Engineer: The binder covers a largely hydrophobic surface of a DUF6998 domain-containing protein from Flavobacteriaceae: its first helix, the following loop and the start of the next helix.

The target is MKEIQELLDITASLKERYKGKLDFSLDGRLVGDIGEALVSEKFDIELYGKNEHRYDGFHRPTNKKVQIKASMAYNFSYPHNIDLEHFIAVHLEPDGTLEVLYNGPGEYINKFLKDNNRKSYRDIWTTITANHLRELDRKLKHSDRLPEKA

The starting 74-residue minibinder is MELTEKEFEELKKDIEKLVKIAISSNRGDIAEFVAKIIKQIKNKEHRKALVEVFKENFDDAIVERFKDELKELE

Backbone model:
Amino acid sequence: MKEIQELLDITASLKERYKGKLDFSLDGRLVGDIGEALVSEKFDIELYGKNEHRYDGFHRPTNKKVQIKASMAYNFSYPHNIDLEHFIAVHLEPDGTLEVLYNGPGEYINKFLKDNNRKSYRDIWTTITANHLRELDRKLKHSDRLPEKA
Amino acid sequence: MELTEKEFEELKKDIEKLVKIAISSNRGDIAEFVAKIIKQIKNKEHRKALVEVFKENFDDAIVERFKDELKELE
Repeated sequence: MKEIQELLDITASLKERYKGKLDFSLDGRLVGDIGEALVSEKFDIELYGKNEHRYDGFHRPTNKKVQIKASMAYNFSYPHNIDLEHFIAVHLEPDGTLEVLYNGPGEYINKFLKDNNRKSYRDIWTTITANHLRELDRKLKHSDRLPEKA
Repeated sequence: MELTEKEFEELKKDIEKLVKIAISSNRGDIAEFVAKIIKQIKNKEHRKALVEVFKENFDDAIVERFKDELKELE
């Protein structure tokens, strides 16, 4: 994604050059769209576009449906009333570096939230932190993860 | 906060690049990001110059989409 990398490079340069003078923060919608593009390239996911679906796309090699969440912050919205077939959460650094926080079935996140009384079953969405996602990811079997693009 | 003329000319060059990225990627959300940057410029003449960069590079449909936002910046 050449244009995305150029945007991030220019934005990083502007942030440094005008530090304390001007704000070049990317909003959450743009960050989410950037994250989806980068993750789809990293994992070979076909995005549905115009995302009206519960899922953002499907993983071409395995045909699994995937919801993708990207943030430059450390909190993520999660749809706790659904067992997502697959969920990928990434933290996006200003230089375009992705940290994959979680790559696995949604069921383990739902179990974590239930076991820790961290969700309201009346609400659709709840918040989960990057640290909790990393912890849950470390517990996954290799077979739980989607392979990255060769 | 006011920019020096040198700082403004450097910013203007980078705004032109961001506008070109918005056009080449066909992304309105990048155009919104550019408008958000322009909004922060305190000097009215500098702001008008950046609004002109926006208007000169985007087609009339995109400029019309942002006309109220751009008018507020002037």

Analyst: All structures and binding effects here are computed, not measured.

Engineer: What does Glu7Thr+Ser24Lys do to the binder?

Analyst: Predicted binding is improved, making this mutant the baseline. Thr7 gives up a salt bridge to target Lys21 but packs against target Tyr18, keeping the backbone hydrogen bond. Lys24 pairs with target Glu3, which serine hardly reached. Either mutation could be responsible.

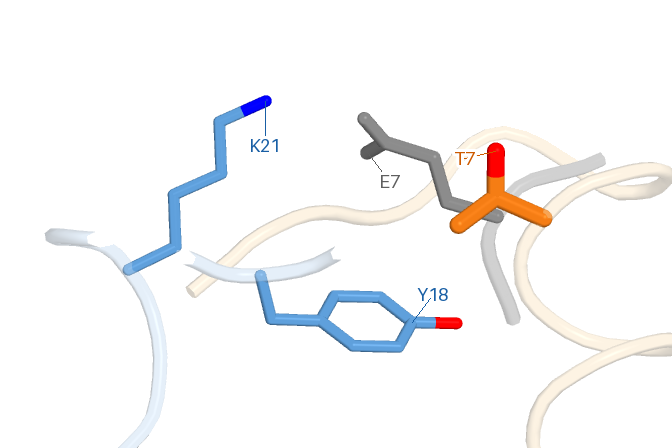
Glu7Thr beside target Tyr18 and Lys21, with the old side chain gray, the new orange and target residues blue. Throughout, dashed lines are the polar contacts of just the one model drawn; the text follows the consensus of the predictions, so the two can differ.

Engineer: And Ile21Leu?

Analyst: It reduces predicted binding, so Ile21 stays. Both side chains lie against target Glu3, Glu6 and Leu7, leaving the difference unexplained.

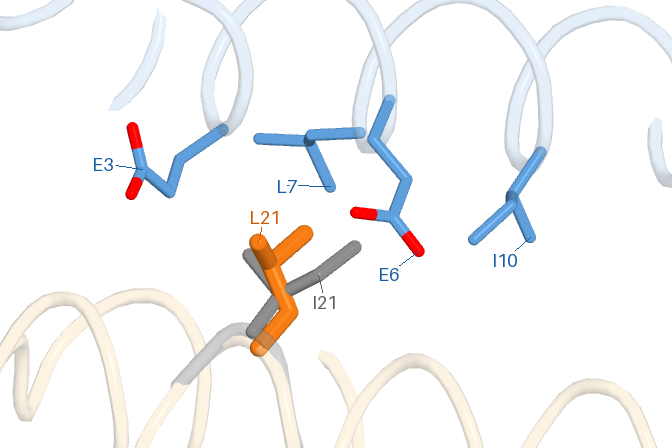
Ile21Leu with target Glu3, Glu6, Leu7 and Ile10.

Engineer: How about Asp29Lys+Ile30Gln+Ile37Val?

Analyst: Predicted binding is greatly reduced, and no reliable complex emerges. In the baseline, Asp29 touches target Leu30, Ile30 meets target Leu7 and Leu30, and Ile37 covers target Phe24. Making one isoleucine polar and shortening the other may weaken the hydrophobic contact.

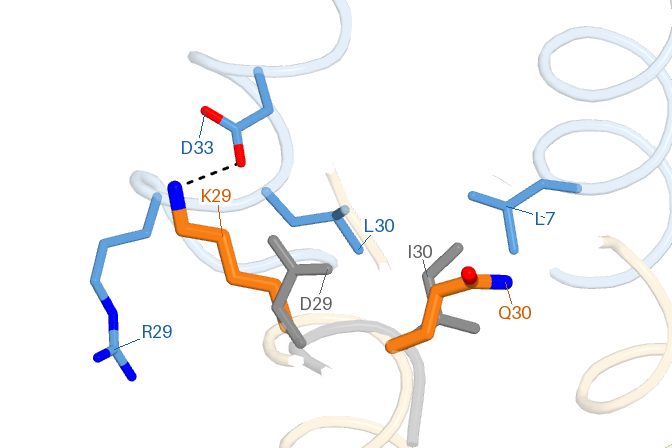
Asp29Lys and Ile30Gln with target Leu7, Arg29, Leu30 and Asp33.

Engineer: What about Arg27Leu, in the loop between the binder's helices?

Analyst: Predicted binding is improved, and Leu27 joins the baseline. It still rests against target Asp33, although arginine's salt bridge is gone. A compact nonpolar side chain may better suit this spot near target Ile4 and Leu30.

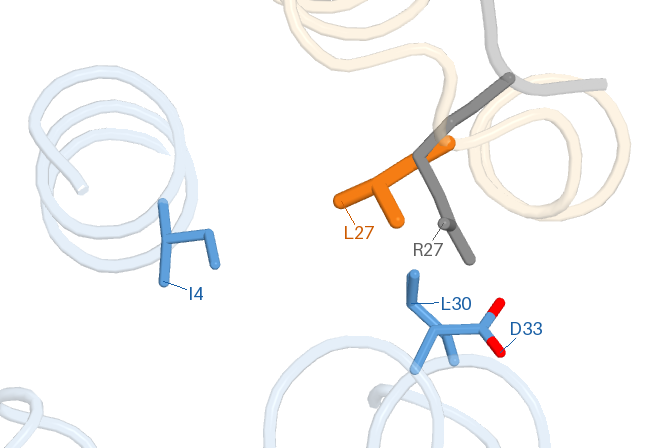
Arg27Leu with target Ile4, Leu30 and Asp33.

Engineer: Asp14Asn+Leu27Tyr+Glu32Lys?

Analyst: This mutant has sharply reduced predicted binding. Asn14 and Lys32 forfeit salt bridges to target Arg17 and Arg29 respectively, while Tyr27 makes no lasting contact. Their individual costs cannot be separated.

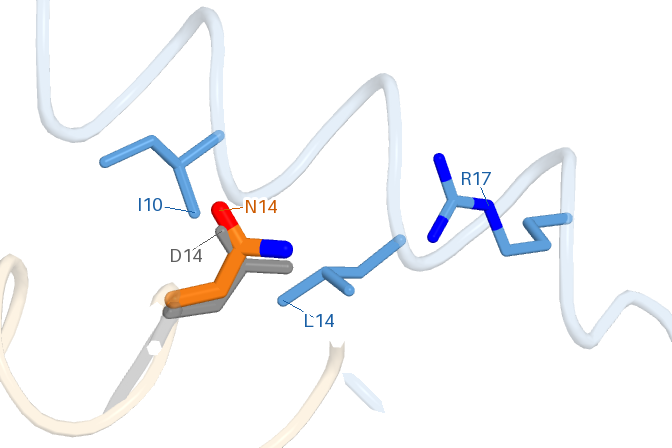
Asp14Asn with target Ile10, Leu14 and Arg17.

Engineer: What happens with Ile21Ser?

Analyst: Predicted binding is severely reduced, with no dependable placement for the binder. Serine is probably too small and polar to replace isoleucine against target Leu7 and the carbon stems of target Glu3 and Glu6.

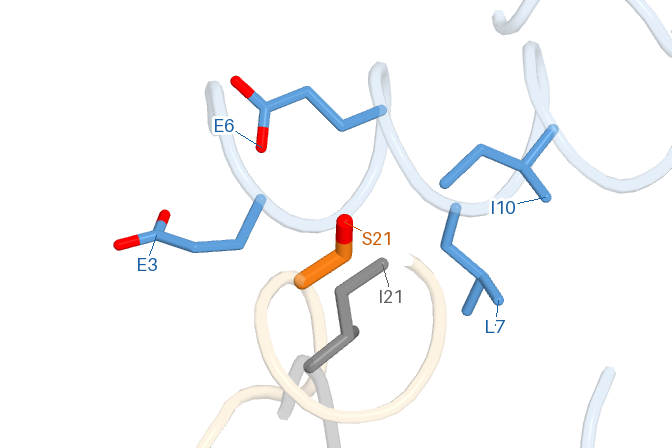
Ile21Ser with target Glu3, Glu6, Leu7 and Ile10.

Engineer: And Lys36Asn, in the binder's second helix?

Analyst: Predicted binding is essentially unchanged, so the baseline stands. Lysine's salt bridge to target Asp27 disappears without replacement, suggesting it contributes little.

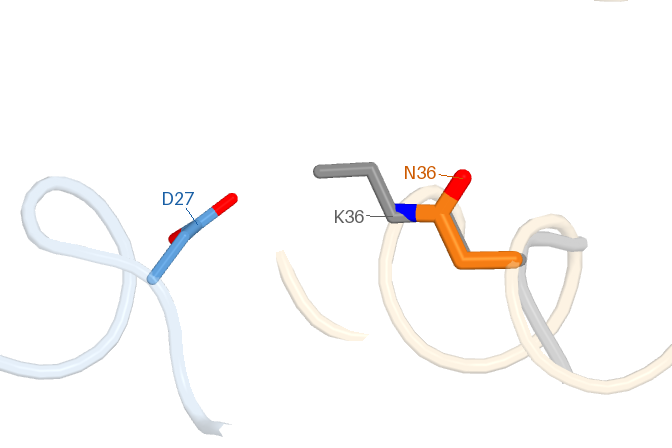
Lys36Asn with target Asp27.

Engineer: How does Asp14Gln+Leu18Phe+Ile41Phe fare?

Analyst: Predicted binding is reduced. Phe18 touches target Leu7 as well as Ile10, and Phe41 stays on target Leu22. However, Gln14 lacks the bridge to target Arg17, and Thr7 leaves target Tyr18. The larger rings may shift the binder.

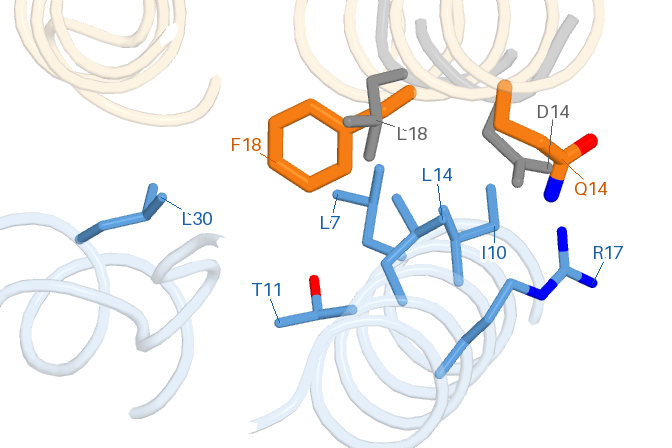
Leu18Phe and Asp14Gln with target Leu7, Ile10, Thr11, Leu14, Arg17 and Leu30.

Engineer: Leu11Phe+Leu27Tyr+Asp29Thr?

Analyst: The result is much reduced predicted binding. Phe11 adds contact with target Leu22, and Tyr27 still meets target Asp33. Thr29 exchanges a salt bridge with target Arg29 for a hydrogen bond to that aspartate, while Thr7 loses target Tyr18. Both Tyr27 mutants fare badly, but neither isolates it.

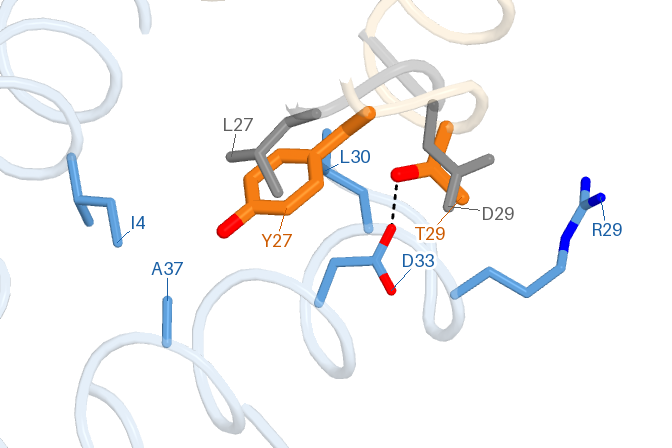
Asp29Thr and Leu27Tyr with target Ile4, Arg29, Leu30, Asp33 and Ala37.

Engineer: What about Asp14Ala+Lys24Arg+Leu27Met?

Analyst: Predicted binding is about the same, and none is kept. Ala14 loses the bridge to target Arg17, Arg24 switches from target Glu3 to Glu6, and Met27 extends to target Ile34. Either that bridge is dispensable or the other changes compensate.

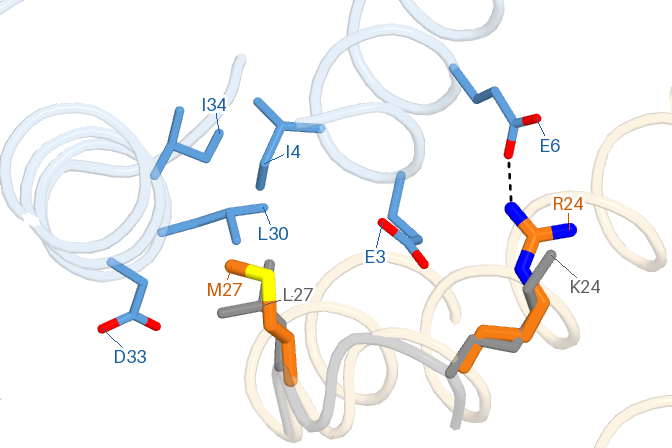
Leu27Met and Lys24Arg with target Glu3, Ile4, Glu6, Leu30, Asp33 and Ile34.

Engineer: And Thr7Phe+Leu27Asn?

Analyst: Together they reduce predicted binding. Phe7 preserves threonine's contacts with target Tyr18, whereas Asn27 only grazes target Leu30 and Asp33. Lost packing at binder position 27 is a plausible cause.

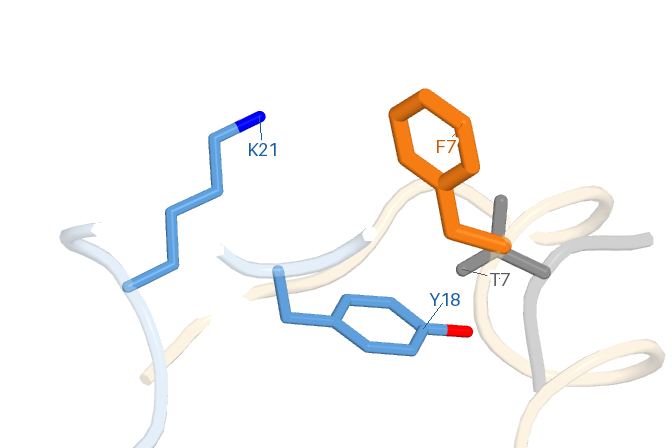
Thr7Phe with target Tyr18 and Lys21.

Engineer: What does Met1Ser+Ile21Leu+Lys36His give?

Analyst: Improved predicted binding, so all three enter the baseline. Ser1 drops methionine's contacts with target Lys21 and Leu22, Leu21 keeps isoleucine's partners, and His36 trades the target Asp27 bridge for a hydrogen bond to target Asp23. Elsewhere, binder Ser25 and Leu27 gain contact with target Ile4 and Leu30 respectively. Ile21Leu alone was unfavorable, so context may matter.

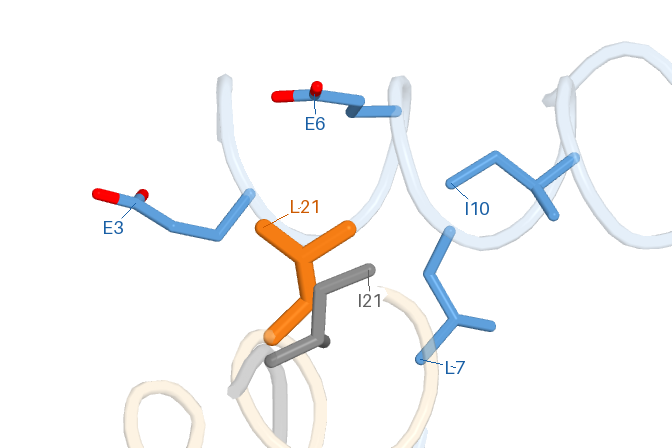
Ile21Leu with target Glu3, Glu6, Leu7 and Ile10.

Engineer: Thr7Glu+Lys13Pro+Asp29Gly?

Analyst: Against the new baseline, predicted binding is reduced. Glu7 recovers the bridge to target Lys21 but stops packing on target Tyr18. Gly29 retains only a backbone hydrogen bond to target Asp33, losing target Arg29 and Leu30. Position 13 makes no steady contact either way, though proline may disturb the binder's first helix.

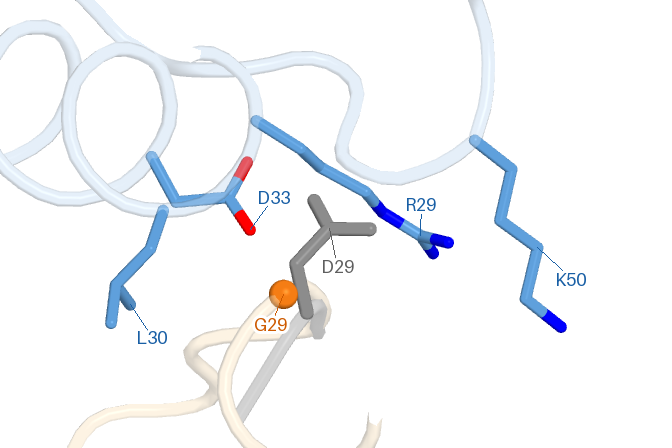
Asp29Gly with target Arg29, Leu30, Asp33 and Lys50.

Engineer: How about Leu11Asp+Phe33Tyr+Ile37Tyr?

Analyst: Predicted binding is drastically reduced, and the binder's placement becomes uncertain. All three original side chains meet target Phe24. A charge and two hydroxyl groups are probably costly to bury there.

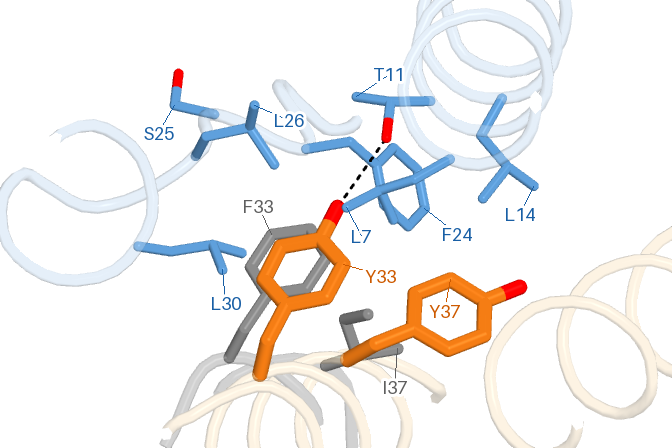
Phe33Tyr and Ile37Tyr with target Leu7, Thr11, Leu14, Phe24, Ser25, Leu26 and Leu30.

Engineer: And Glu10Pro+Asp14Glu+Phe33Leu?

Analyst: Here predicted binding is reduced. Leu33 still reaches target Phe24, but loses the ring's contacts with target Leu26 and Leu30. Glu14 makes no bridge to target Arg17, and Pro10, marginal at the interface like the glutamate it replaces, may strain the helix.

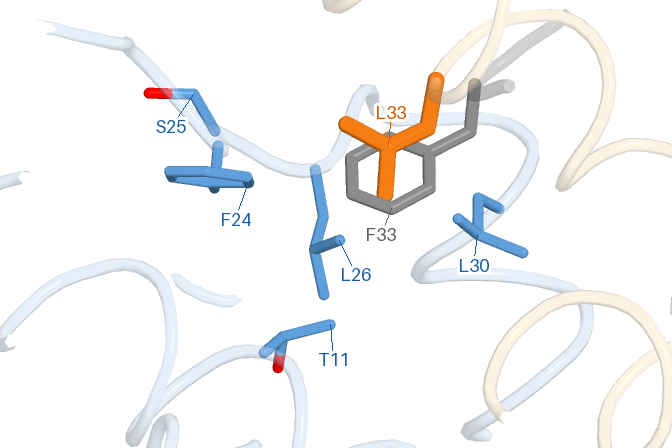
Phe33Leu with target Thr11, Phe24, Ser25, Leu26 and Leu30.

Engineer: What if His36Lys restores the lysine?

Analyst: Predicted binding is virtually unchanged, and His36 stays. A salt bridge to target Asp27 replaces the hydrogen bond to target Asp23. Histidine therefore seems unlikely to explain the earlier gain.

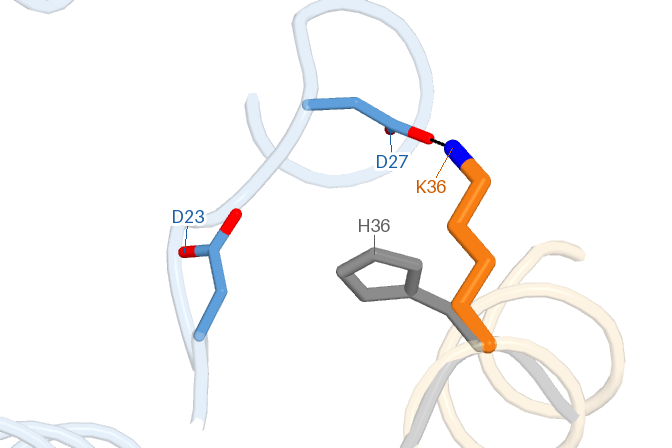
His36Lys with target Asp23 and Asp27.

Engineer: Asp29Met+Phe33Ile?

Analyst: Predicted binding is heavily reduced, with no trustworthy bound arrangement. Baseline Asp29 fits against target Arg29, Leu30 and Asp33, while Phe33 spans target Phe24, Leu26 and Leu30. Isoleucine may not cover that span, though methionine could also contribute.

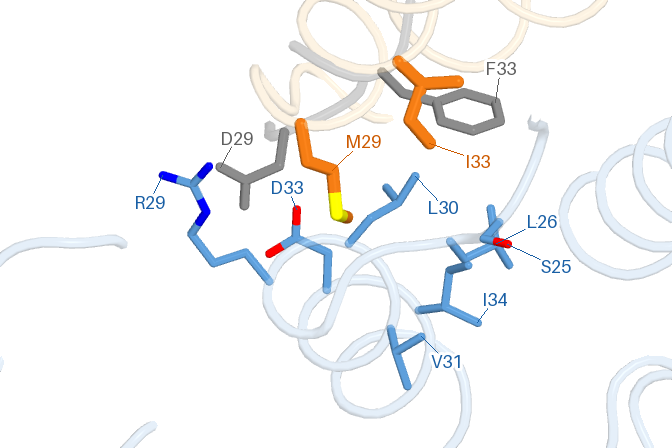
Asp29Met and Phe33Ile, overlaid on the baseline's pose, with target Ser25, Leu26, Arg29, Leu30, Val31, Asp33 and Ile34.

Engineer: And Lys17Arg+His36Lys?

Analyst: They leave predicted binding about level, and neither is adopted. Arg17 keeps lysine's contact with target Ile10 and adds a bridge to target Glu6, while Lys36 again pairs with target Asp27. The added bridges bring no evident benefit.

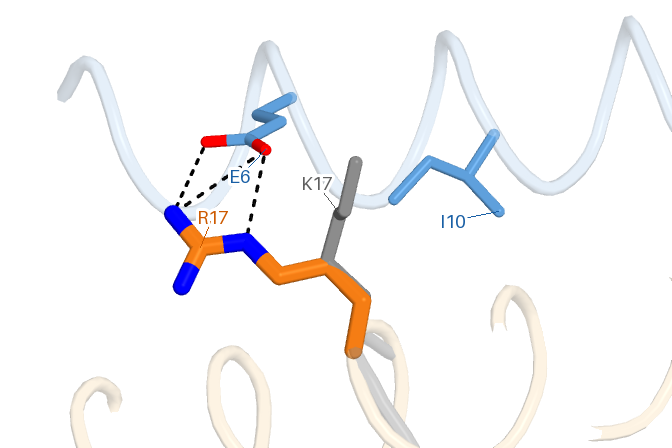
Lys17Arg with target Glu6 and Ile10.

Engineer: Which design comes out best overall?

Analyst: The one carrying Met1Ser+Glu7Thr+Ile21Leu+Ser24Lys+Arg27Leu+Lys36His. Its predicted binding is greatly improved over the start, and its modelled interface is confident.

Its sequence is SELTEKTFEELKKDIEKLVKLAIKSNLGDIAEFVAHIIKQIKNKEHRKALVEVFKENFDDAIVERFKDELKELE

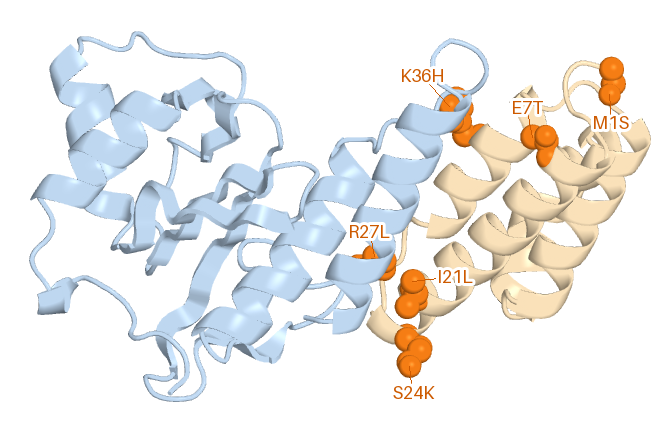
The final complex, with the target pale blue, the binder pale orange and side chains that differ from the start as orange spheres.

Engineer: So what does this target want from a binder?

Analyst: The predictions favor well-fitted hydrophobic side chains. Binder Leu18 and leucine or isoleucine at 21 cover the target's first helix around Leu7 and Ile10. Binder Leu11, Phe33 and Ile37 gather around target Phe24, with the ring extending to target Leu26 and Leu30. Binder position 27 favors leucine over arginine, and methionine appears tolerated.

Around that core, the predictions support keeping Thr7 against target Tyr18, a positive residue at 24 near the target's glutamates, and Asp29 in the binder's loop, although these were only changed in combinations. Binder position 36 is permissive, and extra salt bridges need not help.

The clearest thing to avoid is a small polar residue at binder position 21. Combined mutations also argue against polar groups facing target Phe24, a smaller side chain at binder position 33, tyrosine at 27 and prolines in the binder's first helix.